The target is a bacterial DUF6953 family protein, or possibly one domain of it, with this sequence: MTTAAVAEWMLAQVRERGMLEQEVAVYAIFRQFGAEFTYTNENGSPAIARPVLNAFKRLSGDEVVWSRADRSWRLREHYDRVGRQQE

Its site combines a helix face with neighbouring strands and a short loop. The binder is an antibody Fv, which starts as: VH: EVQLVESGGGLVQPGGSLRLSCAASGFTSSDYDMHWVRQAPGKGLEWVASINTKVDWTSYADSVKGRFTISADTSKNTAYLQMNSLRAEDTAVYYCARFDYDYSDSDYIRLGLAYWGQGTLVTVSS VL: DIQMTQSPSSLSASVGDRVTITCRASQSIGNRLAWYQQKPGKAPKLLIYSASSLYSGVPSRFSGSRSGTDFTLTISSLQPEDFATYYCQQFEVFTMILTFGQGTKVEIK

Backbone model:
């Protein structure tokens, strides 16, 4: 299994469902691709490995944004500010 | 006011079954996790089972695997513990508990099991 | 499986004493360690989360610390209401397994 395969899965989820909540994604990645693509962060919550996030960022480009309030990736909307990070 | 209320405990013969309920109320957000922890008379705390309906995950202590089933009805904010093939060593007070979380600025912080019910006694005896 | 070894199993102390309770994890768990207080006939109450963070409403005489896989709960000046049993607890994030230490009973001397 590769970081590219996981990133492709993540993009497919966002495209199919309109959004992908981080916690849902991280547990699905753990189950489907394995522990090497996840870790536990300093706050004790589950996180997606940084190489996967970097690959996902490159693959999804401007199509996908991160909503901090929803803790989710979603498709970009016309009202979104420039950049990946949204409120 | 946040509350967890267990029910369904009682006296049952070995080999019998019971279903425990844990009703949650007063939570301001849809919390998705629930945990069963038991305490045999004069003994320490023992984790039994957990459910997280957001991520569709259940887990069980080895001592209860294959005999106990945790489930939830999110529309009723209620979790259940179905206990089958009960044994004398299952005699305990059963608590339901839930994590508190801090969802402020960054990744969330799991604050530990902050919410507990009053407990319901299960006695497995001939 | 991760084991939590708590010590001592019991201790006797006087009001005003400094009390220290330890838990050792059988493998690294980072800061994923909580401490609870339980009085007879009552549910446990959360004291400390993330190894060293004080839960809301808990008196400042309680503190937690970590050194590697060794975790310590300290009561700086024991009060009459602190005679209770204390438990440490870890959780495994991806398997959702929780493990309690066996408990430490703090009794009046």
């Amino acid at each position: 299994m590769t970081t590219a395969a996981v990133a492709e899965w993540m993009l497919a989820q966002v495209r199919e469902r309109g959004m992908l909540e981080q916690e849902v994604a991280v547990y699905a990645i753990f189950r489907q691709f394995g522990a090497e693509f996840t870790y536990t962060n300093e706050n004790g919550s589950p996180a997606i490995a940084r190489p996967v996030l970097n690959a996902f960022k490159r693959l999804s480009g401007d199509e996908v944004v991160w909503s901090r309030a929803d803790r989710s990736w979603r498709l970009r909307e016309h009202y979104d500010r420039v950049g990946r990070q949204q409120e | 006011e946040v509350q967890l209320v267990e029910s369904g405990g009682g006296l049952v013969q070995p080999g019998g079954s019971l279903r425990l309920s844990c009703a949650a109320s007063g939570f301001t957000s849809s919390d998705y996790d629930m945990h069963w922890v038991r305490q045999a008379p004069g003994k320490g705390l023992e984790w039994v089972a957990s459910i997280n309906t957001k991520v569709d995950w259940t887990s069980y202590a080895d001592s209860v695997k294959g005999r106990f089933t945790i489930s939830a009805d999110t529309s009723k904010n209620t979790a259940y513990l179905q206990m089958n093939s009960l044994r004398a060593e299952d005699t305990a007070v059963y608590y339901c508990a839930r994590f508190d979380y801090d969802y402020s600025d960054s990744d969330y912080i799991r604050l530990g099991l902050a919410y507990w019910g009053q407990g319901t006694l299960v006695t497995v005896s001939s | 499986d991760i084991q939590m070894t708590q010590s001592p199993s019991s201790l006797s102390a006087s009001v005003g004493d400094r009390v220290t309770i330890t838990c050792r994890a059988s493998q690294s768990i980072g800061n994923r360690l909580a401490w609870y207080q339980q009085k007879p006939g009552k549910a446990p109450k959360l004291l400390i989360y993330s190894a060293s963070s004080l839960y809301s409403g808990v008196p400042s005489r309680f503190s937690g610390s970590r050194s590697g896989t060794d975790f310590t709960l300290t009561i700086s000046s024991l009060q009459p209401e602190d005679f209770a049993t204390y438990y440490c607890q870890q959780f495994e994030v991806f398997t959702m397994i929780l493990t309690f230490g066996q408990g430490t009973k703090v009794e009046i001397k």

Numbering runs sequentially along each chain, and binder residues always carry VH or VL. All structures and outcomes here are computed predictions, and none comes from an experiment.

At the start, VL F94 lies against a largely hydrophobic patch of target V26, Y27, F30, T38, Y39 and P46. VH K54 forms salt bridges with target E21 and E23, VH W57 rests on target F30 and R31, and CDR-H3 follows the target from N41 to P46. Each variant is built on the parent, the best design so far.

Problem: What happens with I to R at position 109 of VH, in CDR-H3?

Solution: This mutation is expected to help, and the variant becomes the parent. Isoleucine simply rests against target N43. Arginine keeps that contact and adds a hydrogen bond, while VH D107 gains a backbone hydrogen bond to the same residue. This polar loop seems to suit a partner that can donate hydrogen bonds.

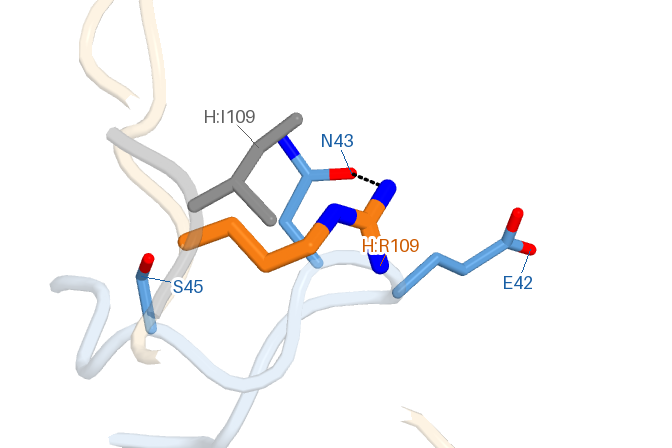
I to R at VH position 109, with the old side chain gray, the new one orange, and target E42, N43 and S45 blue. Throughout, dashed lines are the polar contacts of just the one model drawn; the text counts only contacts that most of the models share.

Problem: What follows from two VH mutations together, N to K at position 52 in CDR-H2 and D to G at position 105 in CDR-H3?

Solution: The pair is expected to help, and both are carried forward. VH N52 only grazes target E23, whereas lysine forms a salt bridge with it and lies along target Y27. Glycine gives up the aspartate's hydrogen bond to target N43 and just brushes R71. The new charge pair is a plausible cause, but the two mutations are not tested separately.

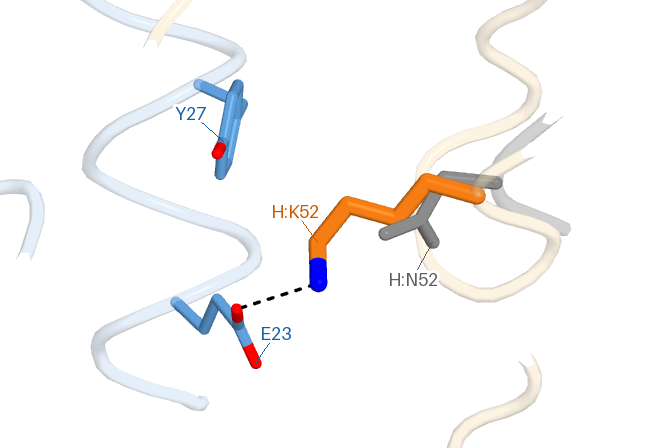
N to K at VH position 52, beside target E23 and Y27.

Problem: How does F to Q at position 94 of VL, in CDR-L3, fare?

Solution: It is expected to hurt badly, so the parent stays. Glutamine touches target F30 and hydrogen-bonds to T38, but loses the ring's contacts with target V26, Y27, Y39 and P46. A polar amide is probably a poor cover for this hydrophobic patch, even with a hydrogen bond to offer.

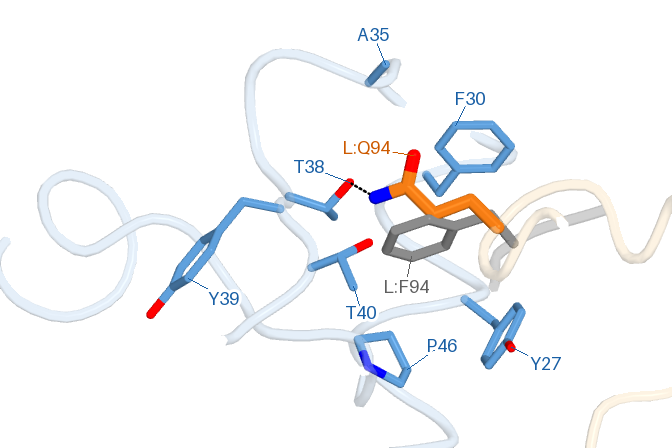
F to Q at VL position 94, among target Y27, F30, T38, Y39 and P46.

Problem: What about W to E at position 57 of VH, in CDR-H2?

Solution: Little change is expected, and the parent is retained. Tryptophan leans on target R31, and glutamate does so too while adding a salt bridge. The large ring appears dispensable, and the charge pair may only repay the cost of taking water away from both groups.

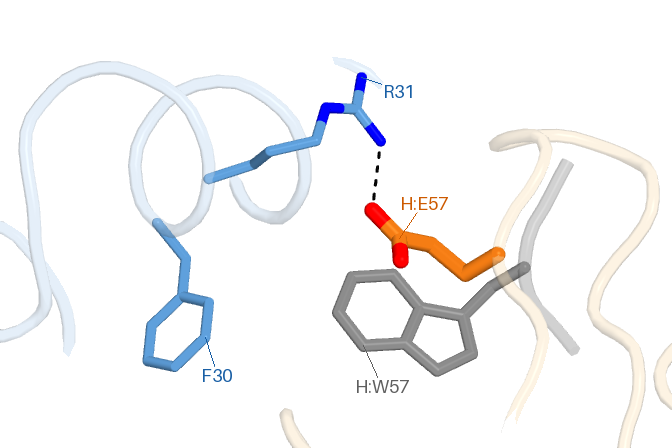
W to E at VH position 57, near target F30 and R31.

Problem: Suppose the mutation is R to Q at position 32 of VL, in CDR-L1. What then?

Solution: Glutamine is expected to help, and it joins the parent. Arginine hardly reaches target T40, but glutamine settles against it. Elsewhere, VH D107 gains a hydrogen bond to target N41, and VH R110 gains one to the backbone of target G44. The shorter, neutral side chain may let CDR-H3 fit this stretch more closely.

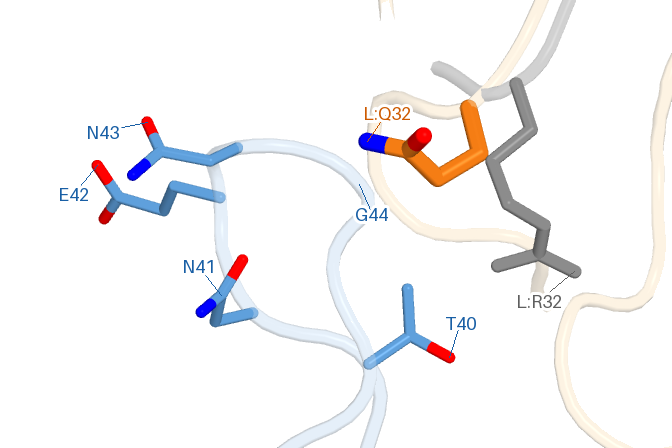
R to Q at VL position 32, alongside target T40 through G44.

Problem: What comes of F to L at position 94 with M to L at position 96, both in VL?

Solution: The predicted result is about even, and neither is kept. VL L94 loses target V26 but covers the rest of the phenylalanine's patch. VL L96 skims target Y27, where methionine has no lasting contact in the parent. Leucine's hydrophobic bulk seems enough to stand in for the ring.

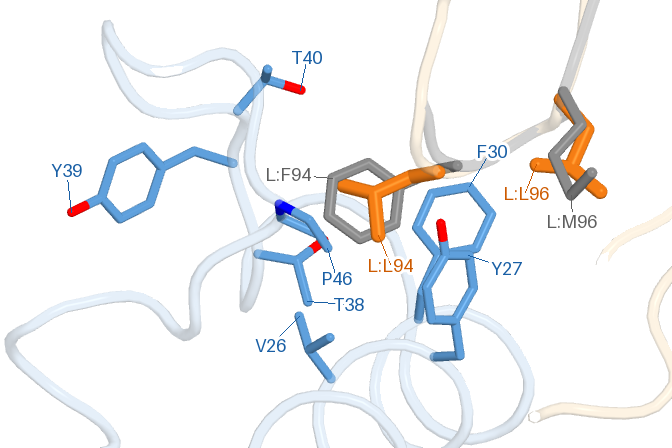
F to L at VL position 94 and M to L at VL position 96, with target V26, Y27, F30 and P46.

Problem: What does D to N at position 31 of VH, in CDR-H1, do?

Solution: It is expected neither to help nor to hurt, leaving the parent in place. Aspartate sits near the like charge of target E23. Asparagine removes that pairing but makes no stable contact, which suggests that the repulsion costs little.

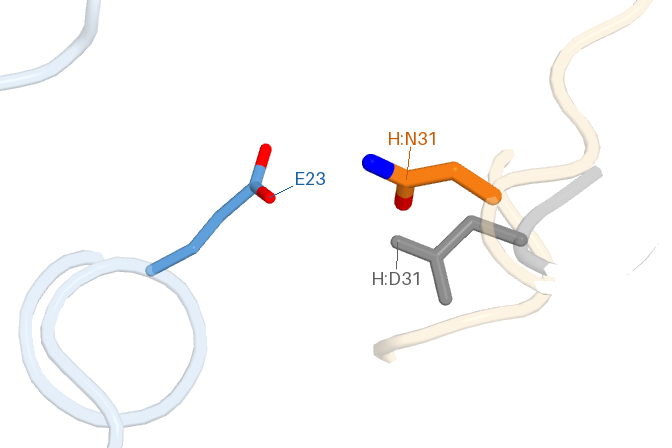
D to N at VH position 31, near target E23.

Problem: How does a variant fare with R to F at position 109 of VH and F to L at position 94 of VL?

Solution: Together they are expected to hurt, and both are dropped. VH F109 still touches target N43 but loses arginine's hydrogen bonds to it and to the target E42 backbone. VL L94 again gives up target V26, and VH D107 loses its bond to target N41. Since the leucine is tolerated in the earlier pairing, the missing hydrogen bonds are the likelier cause, though this variant cannot prove it.

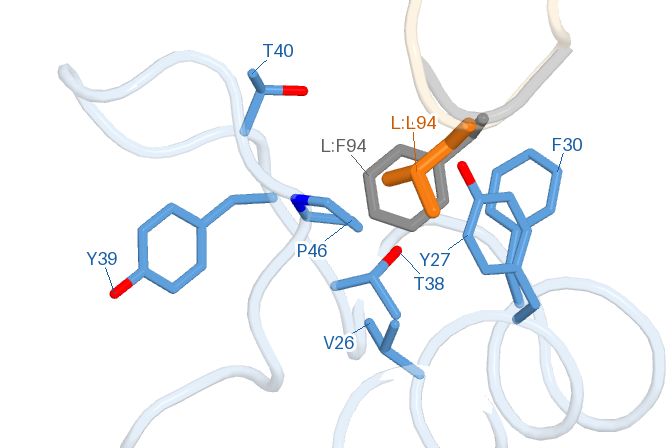
F to L at VL position 94, facing target V26, Y27, F30 and P46.

Problem: What is the effect of D to E at position 56 of VH, in CDR-H2?

Solution: No real difference is expected, so aspartate stays. Either acid makes only glancing contact with target R31, and the extra length apparently finds nothing useful to reach.

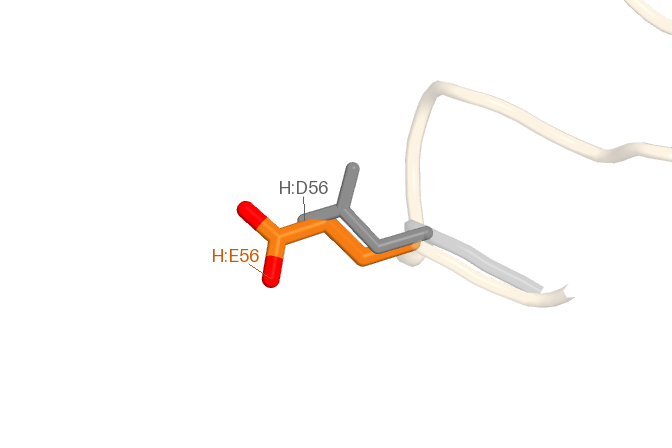
D to E at VH position 56, with no target residue close enough to draw.

Problem: Where does D to Y at position 107 of VH, in CDR-H3, lead?

Solution: The variant is predicted to be level with the parent and is set aside. Aspartate's hydrogen bond to target N41 and salt bridge with R71 give way to a backbone hydrogen bond to target N43 and contact with A47. VH Y103 and VH G105 also gain backbone hydrogen bonds to target R71. The gains and losses may simply cancel.

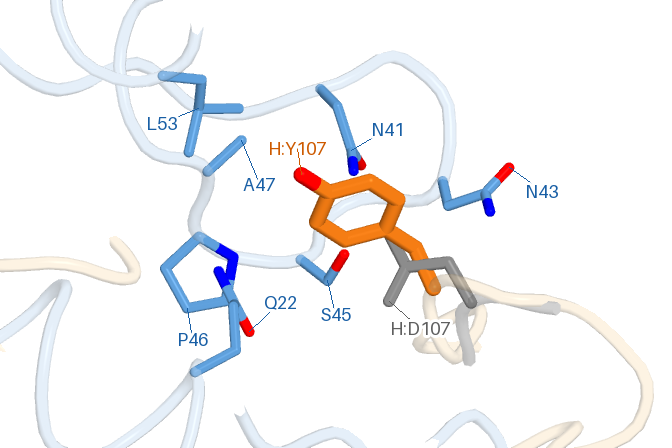
D to Y at VH position 107, among target N41, N43 and A47.

Problem: What if VL takes F to L at position 94 and T to R at position 95?

Solution: The expected effect is neutral, and the parent stands. Leucine holds target Y27, F30, Y39 and P46, though not V26 or T38. Arginine meets target F30 as threonine does, with no salt bridge for its charge. Enough of the patch presumably remains covered.

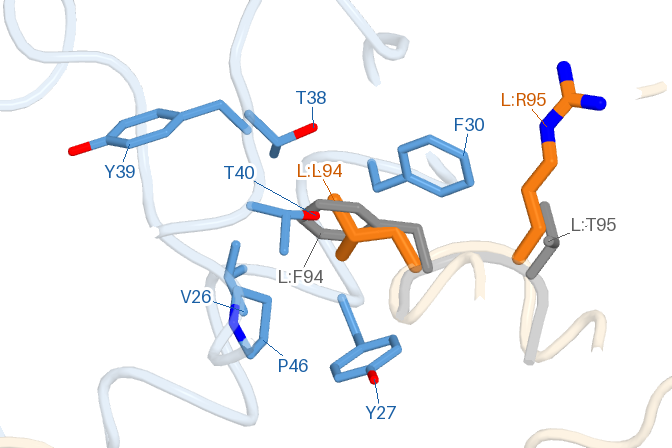
F to L at VL position 94 and T to R at VL position 95, with target Y27, F30, Y39 and P46.

Problem: What results from R to Y at position 110 of VH, in CDR-H3?

Solution: Tyrosine is expected to hurt, so arginine remains. VH R110 lies against target G44, hydrogen-bonds to its backbone, and pairs backbone to backbone with target N43. Tyrosine instead bonds to target Y27 and touches S45, while VL N31 loses its bond to the target E42 backbone. The new contacts seem a poor trade for a hold on the main chain around the loop.

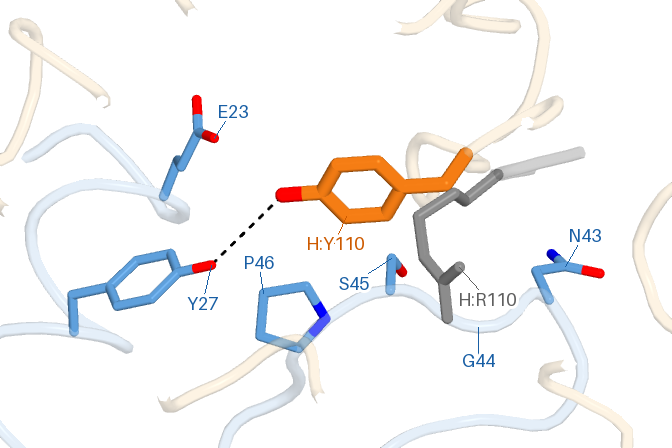
R to Y at VH position 110, near target Y27, N43, G44 and S45.

Problem: How about G to A at position 105 of VH?

Solution: The prediction hardly moves, and glycine is kept. Glycine has no steady contact, while alanine makes a backbone hydrogen bond to target R71. Meanwhile VH D107 exchanges its links to target N41 and R71 for a backbone hydrogen bond to N43. This looks like rearrangement without net gain.

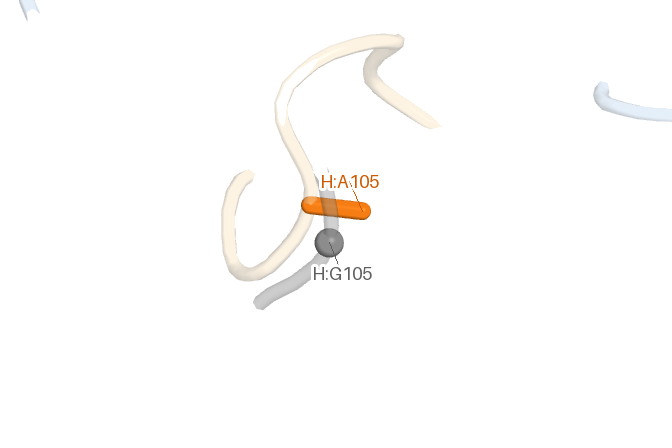
G to A at VH position 105, with no target residue near enough to show.

Problem: What happens when Y to R at position 108 of VH, in CDR-H3, accompanies F to L at position 94 of VL?

Solution: The combination is expected to make little difference and is not adopted. Arginine replaces tyrosine's hydrogen bond to target E23 with a salt bridge, but loses target S45 and R71. Leucine covers the patch except for target V26, and VH K54 fits less snugly against the target. The salt bridge may offset these losses.

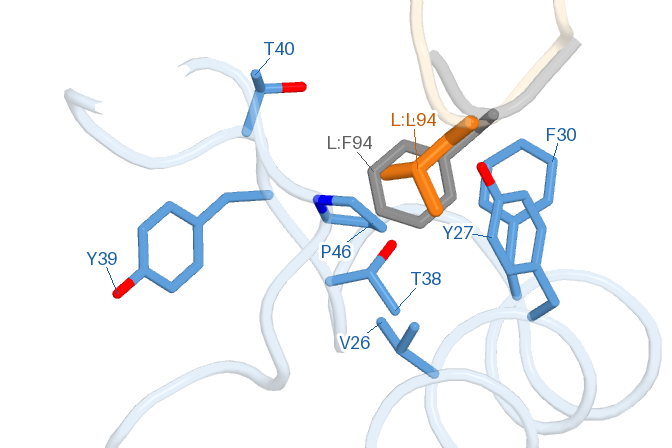
F to L at VL position 94, beside target Y27, F30, T38, Y39 and P46.

Problem: What does F to N at position 94 of VL bring?

Solution: This mutation is expected to hurt severely, and it is discarded. Of the phenylalanine's patch, asparagine reaches only target F30, and VH K54 also loses close packing with target E21, E23 and V24. Asparagine is similar in size to leucine, so the contrast points to hydrophobic character as what matters here.

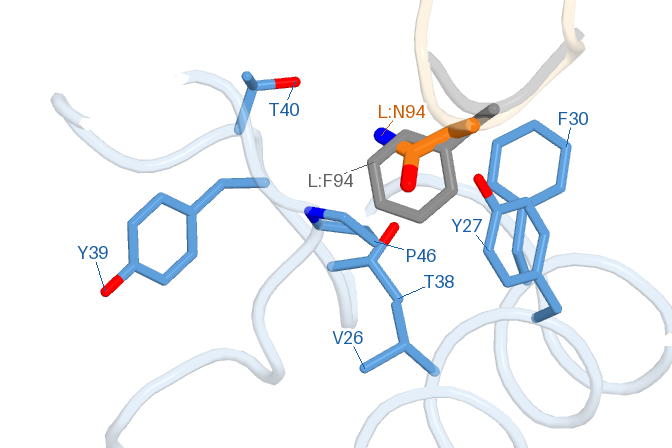
F to N at VL position 94, with target V26, Y27, F30 and P46.

Problem: How do Y to D at position 103 and Y to R at position 108 fare together in CDR-H3 of VH?

Solution: They are expected to leave things much as they are, so the parent is unchanged. VH D103 forms a salt bridge with target R71, where tyrosine has no stable contact, but VH D107 loses its own bridge there. VH R108 keeps the backbone hydrogen bond to target S45, loses the bond to E23, and sits near the like charge of R71. Changing the partner of target R71 seems to add nothing overall.

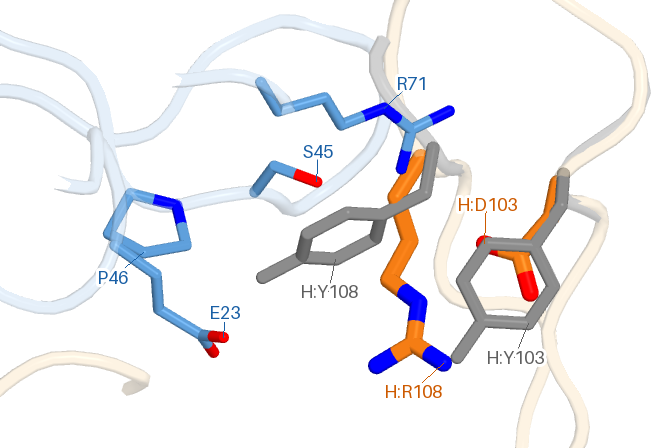
Y to D at VH position 103 and Y to R at VH position 108, with target E23, S45, P46 and R71.

Problem: What is the outcome of G to L at position 105 of VH?

Solution: No appreciable change is expected, and leucine is not kept. It brushes target N43, where glycine has no lasting contact, and VH D107 loses its salt bridge with target R71. The position appears to accept bulk without benefiting from it.

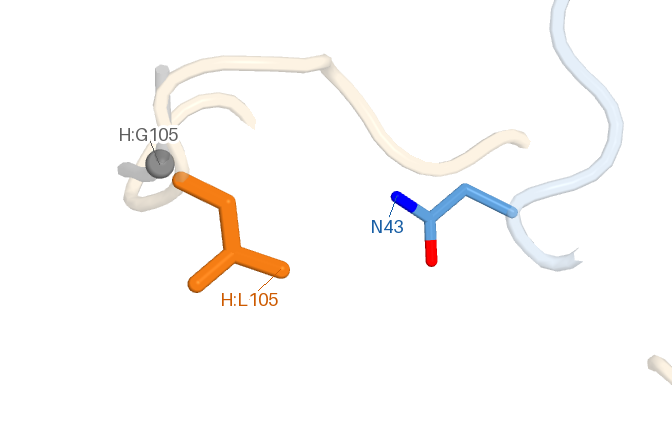
G to L at VH position 105, near target N43.

The best design carries N to K at position 52, D to G at position 105 and I to R at position 109 in VH, plus R to Q at position 32 in VL. Together these are expected to help greatly relative to the start, and the interface is modelled with confidence. Its sequence is: VH: EVQLVESGGGLVQPGGSLRLSCAASGFTSSDYDMHWVRQAPGKGLEWVASIKTKVDWTSYADSVKGRFTISADTSKNTAYLQMNSLRAEDTAVYYCARFDYDYSGSDYRRLGLAYWGQGTLVTVSS VL: DIQMTQSPSSLSASVGDRVTITCRASQSIGNQLAWYQQKPGKAPKLLIYSASSLYSGVPSRFSGSRSGTDFTLTISSLQPEDFATYYCQQFEVFTMILTFGQGTKVEIK

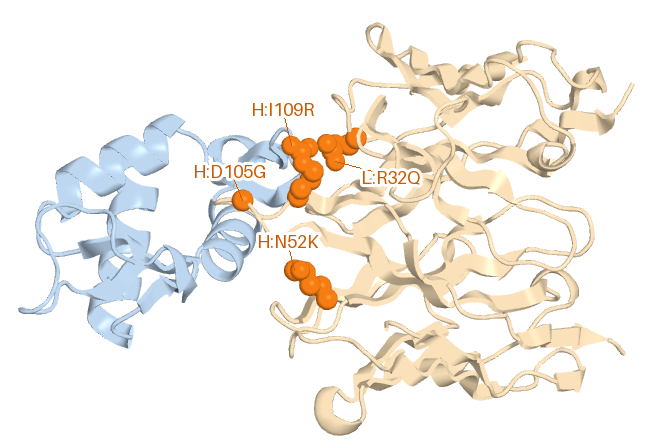
The whole final complex, with the target pale blue, the binder pale orange, and side chains that differ from the start as orange spheres.

What, then, does this target want? The predictions most clearly favor a hydrophobic side chain at VL position 94, covering the patch around target Y27, F30, Y39 and P46. Phenylalanine serves, and leucine appears tolerable, although it is only tried alongside other mutations. Along target E42 to G44, they favor hydrogen-bonding arginines at VH positions 109 and 110, with a neutral glutamine at VL position 32 beside target T40. Lysines at VH positions 52 and 54 complement the acidic region of target E21 and E23, though neither is tested alone.

The predictions argue against polar amides at VL position 94, tyrosine at VH position 110 and, less certainly, phenylalanine at VH position 109. They are largely indifferent to the mutations tried at VH positions 31, 56, 57, 103, 107 and 108, even those that make a new salt bridge. The favored binder keeps the hydrophobic patch covered and the polar loop hydrogen-bonded.